# Shaping an antibody Fv against a KTSC domain-containing protein

The surface that this antibody Fv covered on its target, a KTSC domain-containing protein, consisted of β-strands, adjoining loops and both ends of the chain.

Target sequence: MQTLEINSRNISHVLYQHLLLTVVLRTGERFIYKLIEASTFKDFIDSADRDKFYRSHIEANKKFKRIQLFV

Starting Fv: VH: EVQLVQSGAEVKKPGSSVKVSCKASGGTFSESLISWVRQAPGQGLEWMGVIFPIDGDTDYAQKFQGRVTITADESTSTAYMELSSLRSEDTAVYYCARLGTDFEPRPYTYWGQGTLVTVSS VL: NFMLTQPHSVSESPGKTVTISCTRSSGNIRYYPVQWYQQRPGSAPTTVIYRGNQRASGVPDRFSGSIDSSSNSASLTISGLKTEDEADYYCQSAGDGPLYLVFGGGTKLTVL

A model of the two together, with the target as the first chain:
Amino acid sequence: MQTLEINSRNISHVLYQHLLLTVVLRTGERFIYKLIEASTFKDFIDSADRDKFYRSHIEANKKFKRIQLFV
Amino acid sequence: EVQLVQSGAEVKKPGSSVKVSCKASGGTFSESLISWVRQAPGQGLEWMGVIFPIDGDTDYAQKFQGRVTITADESTSTAYMELSSLRSEDTAVYYCARLGTDFEPRPYTYWGQGTLVTVSS
Amino acid sequence: NFMLTQPHSVSESPGKTVTISCTRSSGNIRYYPVQWYQQRPGSAPTTVIYRGNQRASGVPDRFSGSIDSSSNSASLTISGLKTEDEADYYCQSAGDGPLYLVFGGGTKLTVL
Repeated sequence: MQTLEINSRNISHVLYQHLLLTVVLRTGERFIYKLIEASTFKDFIDSADRDKFYRSHIEANKKFKRIQLFV
Repeated sequence: EVQLVQSGAEVKKPGSSVKVSCKASGGTFSESLISWVRQAPGQGLEWMGVIFPIDGDTDYAQKFQGRVTITADESTSTAYMELSSLRSEDTAVYYCARLGTDFEPRPYTYWGQGTLVTVSS
Repeated sequence: NFMLTQPHSVSESPGKTVTISCTRSSGNIRYYPVQWYQQRPGSAPTTVIYRGNQRASGVPDRFSGSIDSSSNSASLTISGLKTEDEADYYCQSAGDGPLYLVFGGGTKLTVL
């Protein structure tokens, strides 16, 4: 699995593997979202505004379990 | 306080398997991440793999892919690491480690005491 | 794959200050929080620093961590050295997988 560079205003990079999405913000914060379907990930990557998609469809969506990593 | 207690030392023959247990107390086991790390005599720390106990999702270092199986039992708060097809170079101390997350007030890594596995004929 | 490079050994006298470096070979270190572990002979590792500069509970304030983005490195600094600080020190950061851990090679600290 490889890191996907986003380099948007708010997101540095992401990793996606088997329903697990890791989002690394430009602040250095690292979050894992569980239960992210491949279709949701594809829609995120293909979106015109990845920051907006992340906030509205992933971060705000309570069905995705979120864990902040300190490692 | 989070504590990790591992099973006792083992002596194994080449070609056999070993299964090391890691019982967690304190914190919430289902919301943890349990990693396995080994250390050969006089050597550094080598990452083997990780598990999410809540759903059993795992990831393994490529070096161990196909030989290592990491499992968890939520009812006993215990993680297991099984290494198969043992060789003499697998002689090491095997550690479990609980990784830090925002579900813990002290969100740093906690280590088990280690389990010596010796592989000799 | 990337590497975390540490000096093999460092030494210093009691009461002095030592700094142990940990250099990441690729990827900006600020996005890969660094942990520092102390391992005394015959013992399991214990966390001394997490998230680059946070001390674990019970760790004396003479232990500190820092990040230098320009050199892509982390540092563990131990001031007021005591003989009990003699140990191996490992840095650790995230790897290429979301849950991958990578360790530096370890640094043997000798307090003379």

All structures and binding effects were predicted rather than measured, and experiments might show something different. Numbering is sequential along each chain. Binder residues are marked VH or VL, and unmarked residues belong to the target.

## Round 1: VL Y32F and VL Q35S

VL Y32 in CDR-L1 grazed T3, H13 and R30, while VL Q35 packed against V71. The predicted effect was negative, and the starting Fv remained the baseline. No reliable binding pose emerged. The shorter serine may have left V71 less supported, but neither mutation was tested alone.

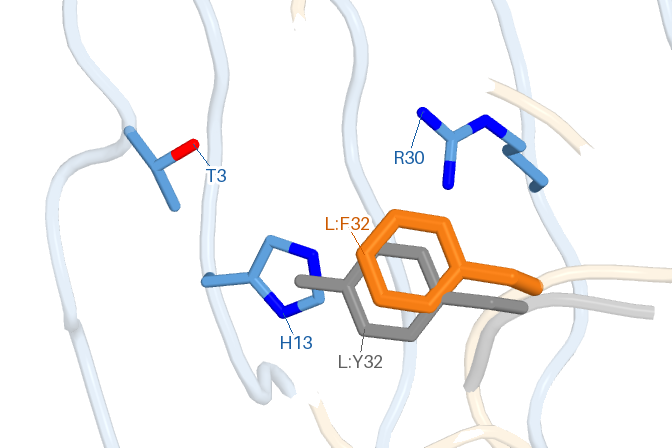
VL Y32F is shown with the old side chain in gray, the new one in orange, and target T3, H13 and R30 in blue. Only one of the repeated predictions is pictured each time, with dashes for its possible hydrogen bonds; only those that persist from model to model count as bonds in the text.

## Round 2: VH F52W

VH F52 in CDR-H2 rested on the hydrophobic pair L20 and I32. Tryptophan was expected to hurt binding and was not kept. The variant could not be placed with confidence, perhaps because the larger ring crowded this patch.

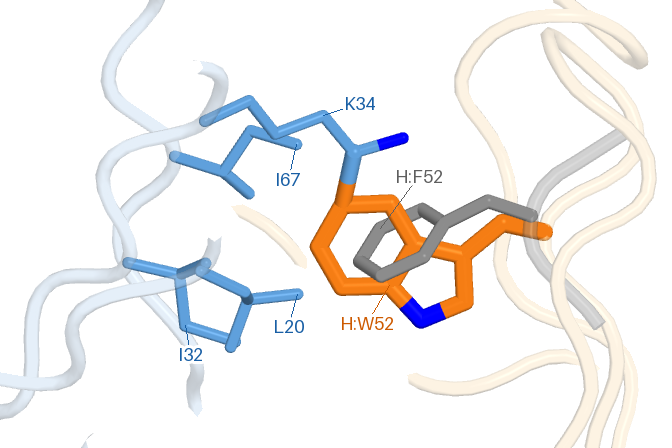
VH F52W is shown with target L20, I32, K34 and I67.

## Round 3: VL R30W and VL Y31L

In CDR-L1, VL R30 brushed R26 and G28, and VL Y31 lay across S12, H13, V24 and R26. The double mutant was a poorer predicted binder, so the baseline stood. Its pose was uncertain. Leucine may have covered less surface than the flat ring, although tryptophan could also have interfered.

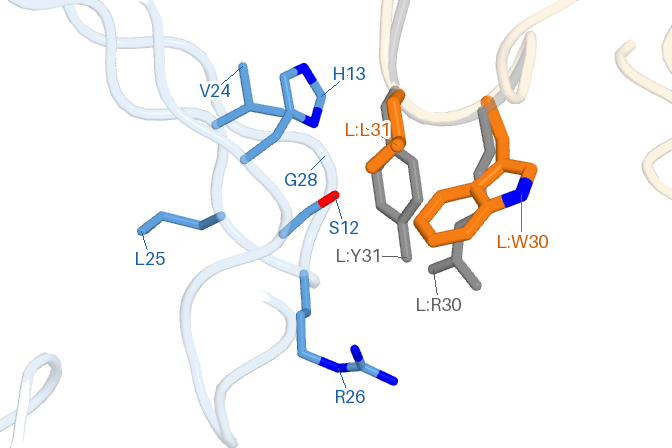
VL R30W and VL Y31L are laid onto the baseline pose near target S12, H13, V24, R26 and G28.

## Round 4: VL A94L

VL A94 in CDR-L3 scarcely reached target R30. With leucine the modelled interface improved, and this variant became the baseline. VL L94 packed against target R30 and V71, probably filling space that a methyl group had left empty. Elsewhere, VH L33 gained packing with I67, VH F52 with K34, and VL L99 with L69.

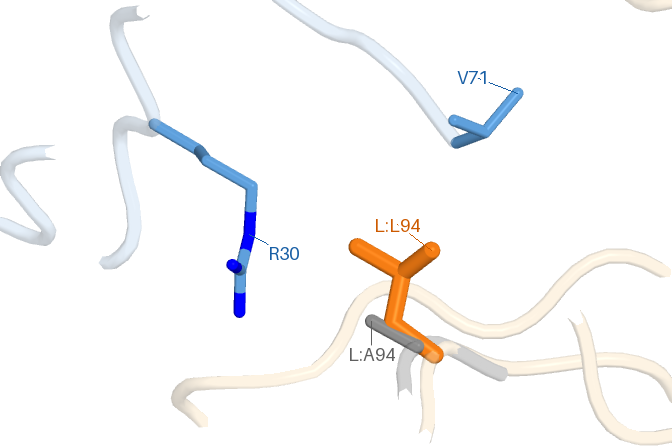
VL A94L is shown with target R30 and V71.

## Round 5: VH E31S and VL R30Y

VH E31 in CDR-H1 formed a salt bridge with K65, while VL R30 grazed G28. The mutations were expected to reduce affinity and were dropped. VL Y30 hydrogen-bonded to the backbone of R26 and T27 and lay against T27 and G28, but VH S31 made no lasting contact. Losing the charge pair may have outweighed those gains.

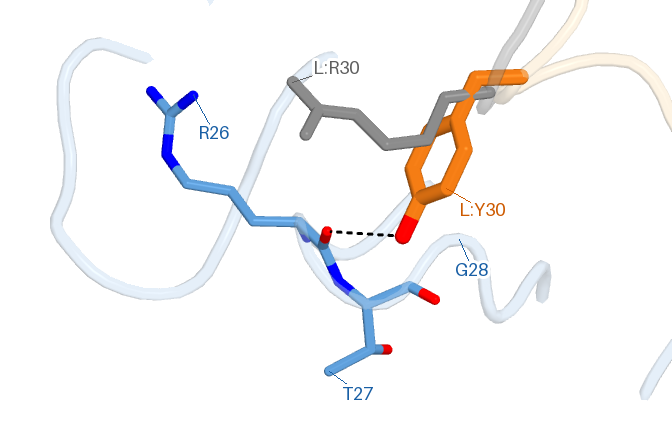
VL R30Y is shown with target R26, T27 and G28.

## Round 6: VH D102N and VL Y31H

VH D102 in CDR-H3 hydrogen-bonded to the Q68 backbone and packed against Q68 and F70. VL Y31 covered S12, H13, V24 and R26 and made a backbone hydrogen bond to target R30. The predicted effect was strongly negative, leaving the baseline unchanged. No dependable pose was found. Removing the charge, shrinking the ring, or both could have been responsible.

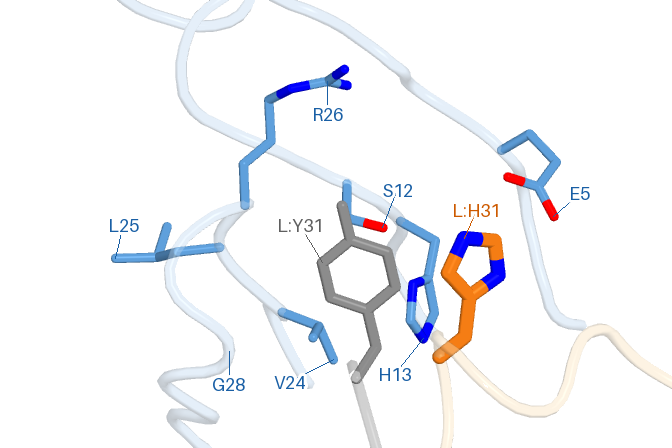
VL Y31H is shown with target S12, H13, V24 and R26.

## Round 7: VH D55G and VL L94W

VH D55 in CDR-H2 formed a salt bridge with K34, and VL L94 sat against target R30 and V71. The variant was a much poorer predicted binder and was discarded. Its placement was unresolved. Glycine could not supply the salt bridge, and tryptophan may have overfilled the leucine site.

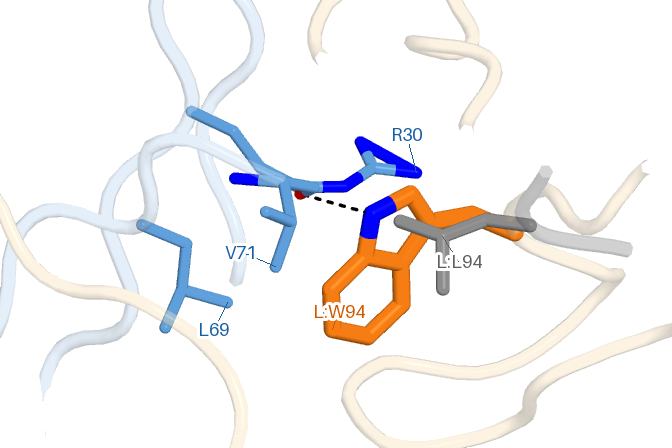
VL L94W is shown with target R30, L69 and V71.

## Round 8: VH G100P

VH G100 in CDR-H3 shared a backbone hydrogen bond with F70. Proline was expected to enhance affinity and joined the baseline. It kept that bond and added packing against F70 and V71, while its ring may also have stiffened the loop. These gains apparently outweighed the lost packing of VH L33 with I67, VH L99 with V71, and VH P107 with F70.

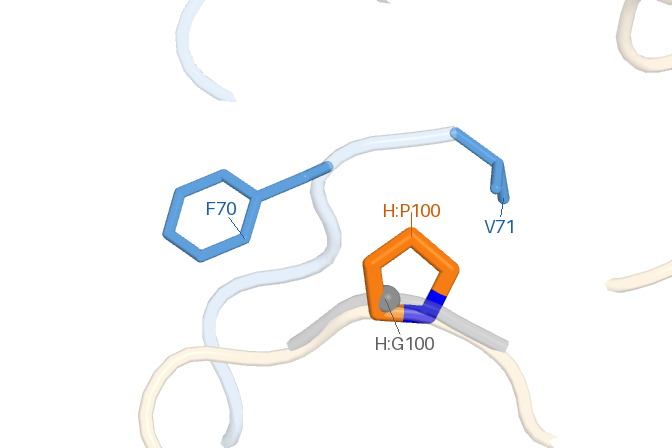
VH G100P is shown with target F70 and V71.

## Round 9: VH P100Y

Tyrosine replaced the proline lying against F70 and V71. The modelled interface deteriorated sharply, so proline stayed. With no trustworthy pose to inspect, excess bulk and lost backbone restraint were plausible causes.

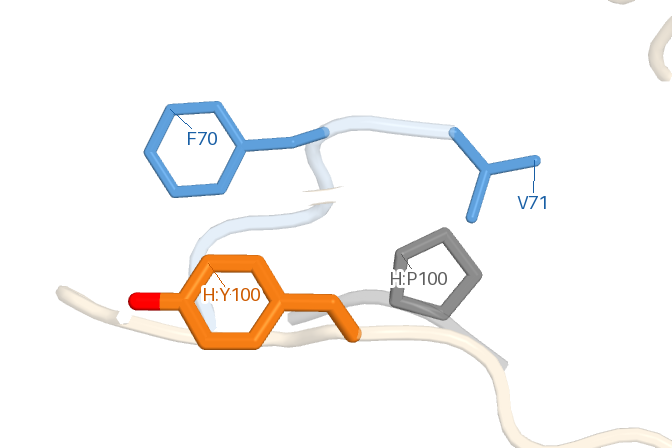
VH P100Y is shown with target F70 and V71.

## Round 10: VL L94I

VL L94, in contact with target R30 and V71, was exchanged for its isomer. This was expected to hurt binding greatly, and leucine was retained. Isoleucine reached the same partners. VH F52 lost L20, while VH L99 gained packing with V71 and VL Y32 with target R30. The contacts did not explain so large an effect, though branching nearer the backbone may have strained the fit.

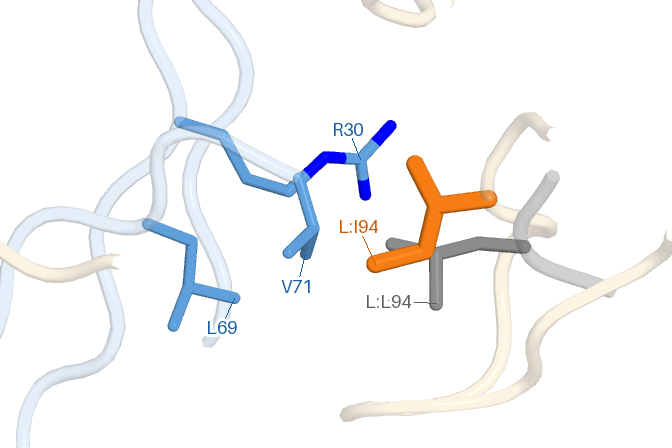
VL L94I is shown with target R30, L69 and V71.

## Round 11: VH T109V and VL L94A

VH T109 in CDR-H3 brushed V71, and VL L94 packed against target R30 and V71. The predicted effect was strongly negative, and neither mutation was kept. Both new side chains only grazed these partners, and VL L99 lost its packing with L69. The reversal of round 4 was the likelier cause.

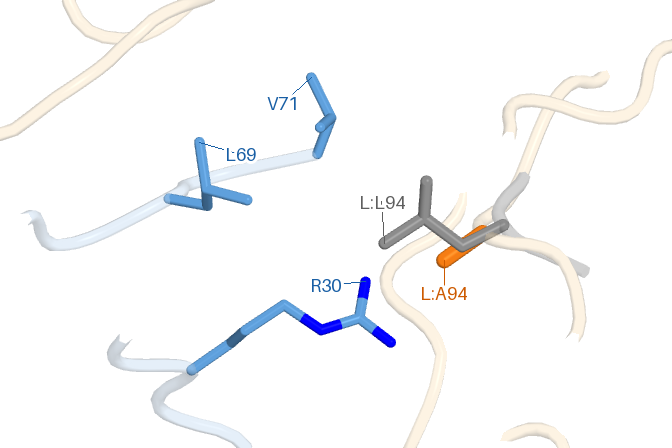
VL L94A is shown with target R30, L69 and V71.

## Round 12: VL Q92L and VL P98S

In CDR-L3, VL Q92 lightly touched V71, and VL P98 rested on L20. The pair was expected to reduce affinity sharply, so the baseline held. The binding pose became uncertain. Serine may have loosened the loop, or leucine may have disturbed polar interactions within the Fv.

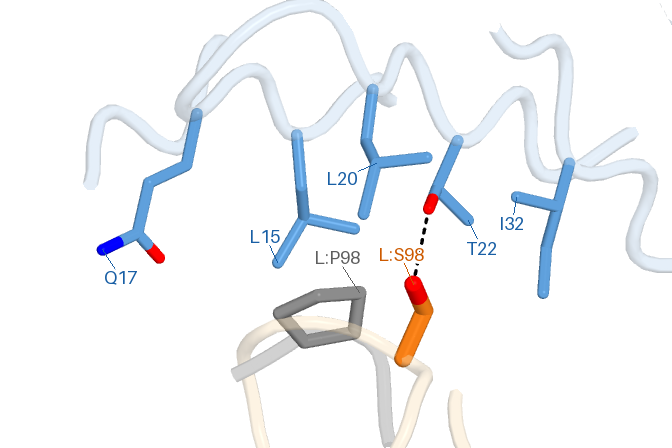
VL P98S is shown with target L15, Q17, L20, T22 and I32.

## Round 13: VL R30E and VL D96V

VL R30 grazed R26, while VL D96 in CDR-L3 skimmed M1 and L15. The result was a far poorer predicted binder and was set aside. VL E30 brushed G28, VL V96 still only skimmed M1 and L15, and VL Y32 gained packing with target R30. These modest shifts did not account for the outcome.

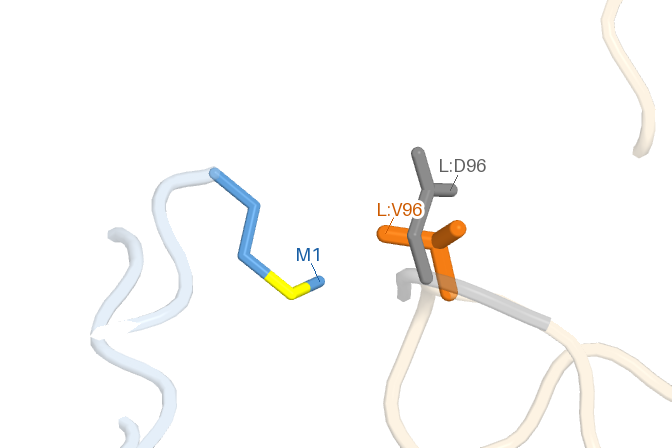
VL D96V is shown with target M1.

## Round 14: VL Y31N and VL P33N

VL Y31 spanned S12, H13, V24, R26 and G28 and hydrogen-bonded to target R30, while nearby VL P33 touched V71. The modelled interface deteriorated, and the baseline was kept. VL N33 hydrogen-bonded to the F70 backbone and packed against F70 and V71, but VL N31 merely grazed S12, H13 and R30. Losing the broad aromatic contact probably cost more than the new bond returned.

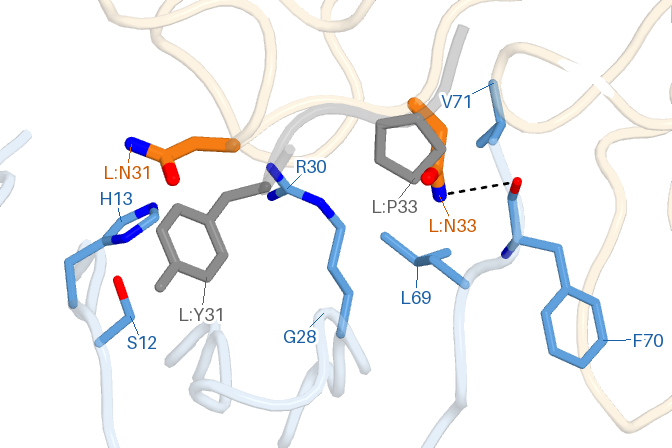
VL Y31N and VL P33N are shown with target S12, H13, R30, F70 and V71.

## Round 15: VH P53V and VL L99V

VH P53 in CDR-H2 had no persistent target contact, and VL L99 in CDR-L3 packed against I32 and L69. The mutations were expected to help, and both were carried forward. VH V53 still made no stable contact, and VL V99 kept only L69. However, VH L33 gained packing with I67, VH F52 with I32, and VH D55 with K34. The VH loops may have settled closer, though neither mutation could be credited alone.

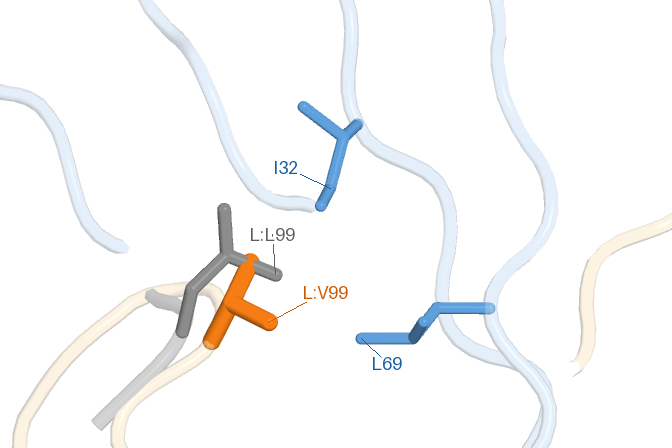
VL L99V is shown with target I32 and L69.

## The final design

The best design combined VL A94L, VH G100P, VH P53V and VL L99V, and was a far better predicted binder than the starting Fv.

Final Fv: VH: EVQLVQSGAEVKKPGSSVKVSCKASGGTFSESLISWVRQAPGQGLEWMGVIFVIDGDTDYAQKFQGRVTITADESTSTAYMELSSLRSEDTAVYYCARLPTDFEPRPYTYWGQGTLVTVSS VL: NFMLTQPHSVSESPGKTVTISCTRSSGNIRYYPVQWYQQRPGSAPTTVIYRGNQRASGVPDRFSGSIDSSSNSASLTISGLKTEDEADYYCQSLGDGPVYLVFGGGTKLTVL

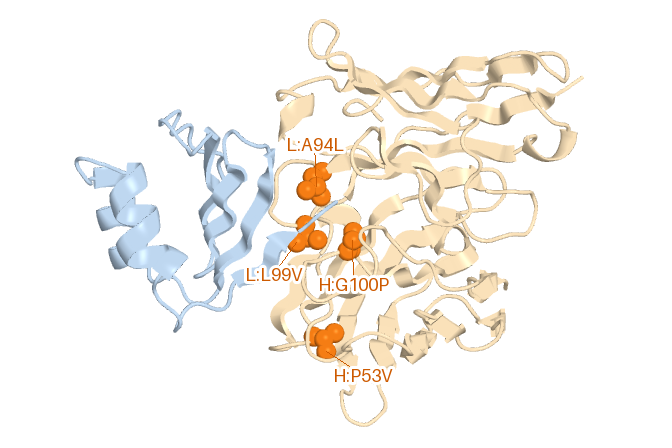
The final complex is shown with the target in pale blue, the binder in pale orange, and side chains that differ from the start as orange spheres.

## What this target wants from a binder

The predictions favored closely fitted nonpolar side chains around the target's C-terminus: proline at VH 100 against F70 and V71, and leucine at VL 94 against target R30 and V71. Backbone hydrogen bonds from VH P100 and VH D102 held F70 and Q68.

Elsewhere, the favored designs kept aromatic rings at VL Y31, over the patch around H13 and V24, and at VH F52, over L20 and I32. Acidic VH E31 paired with K65, and VH D55 and VH D57 with K34. VL P98 covered M1 and L20, and valines at VH 53 and VL 99 were favored as a pair.

The predictions argued against larger rings at VH 52 or VH 100 and against isoleucine at VL 94. Paired mutations suggested, less directly, avoiding alanine or tryptophan at VL 94, smaller residues at VL 31, and removal of the acids facing the target's lysines.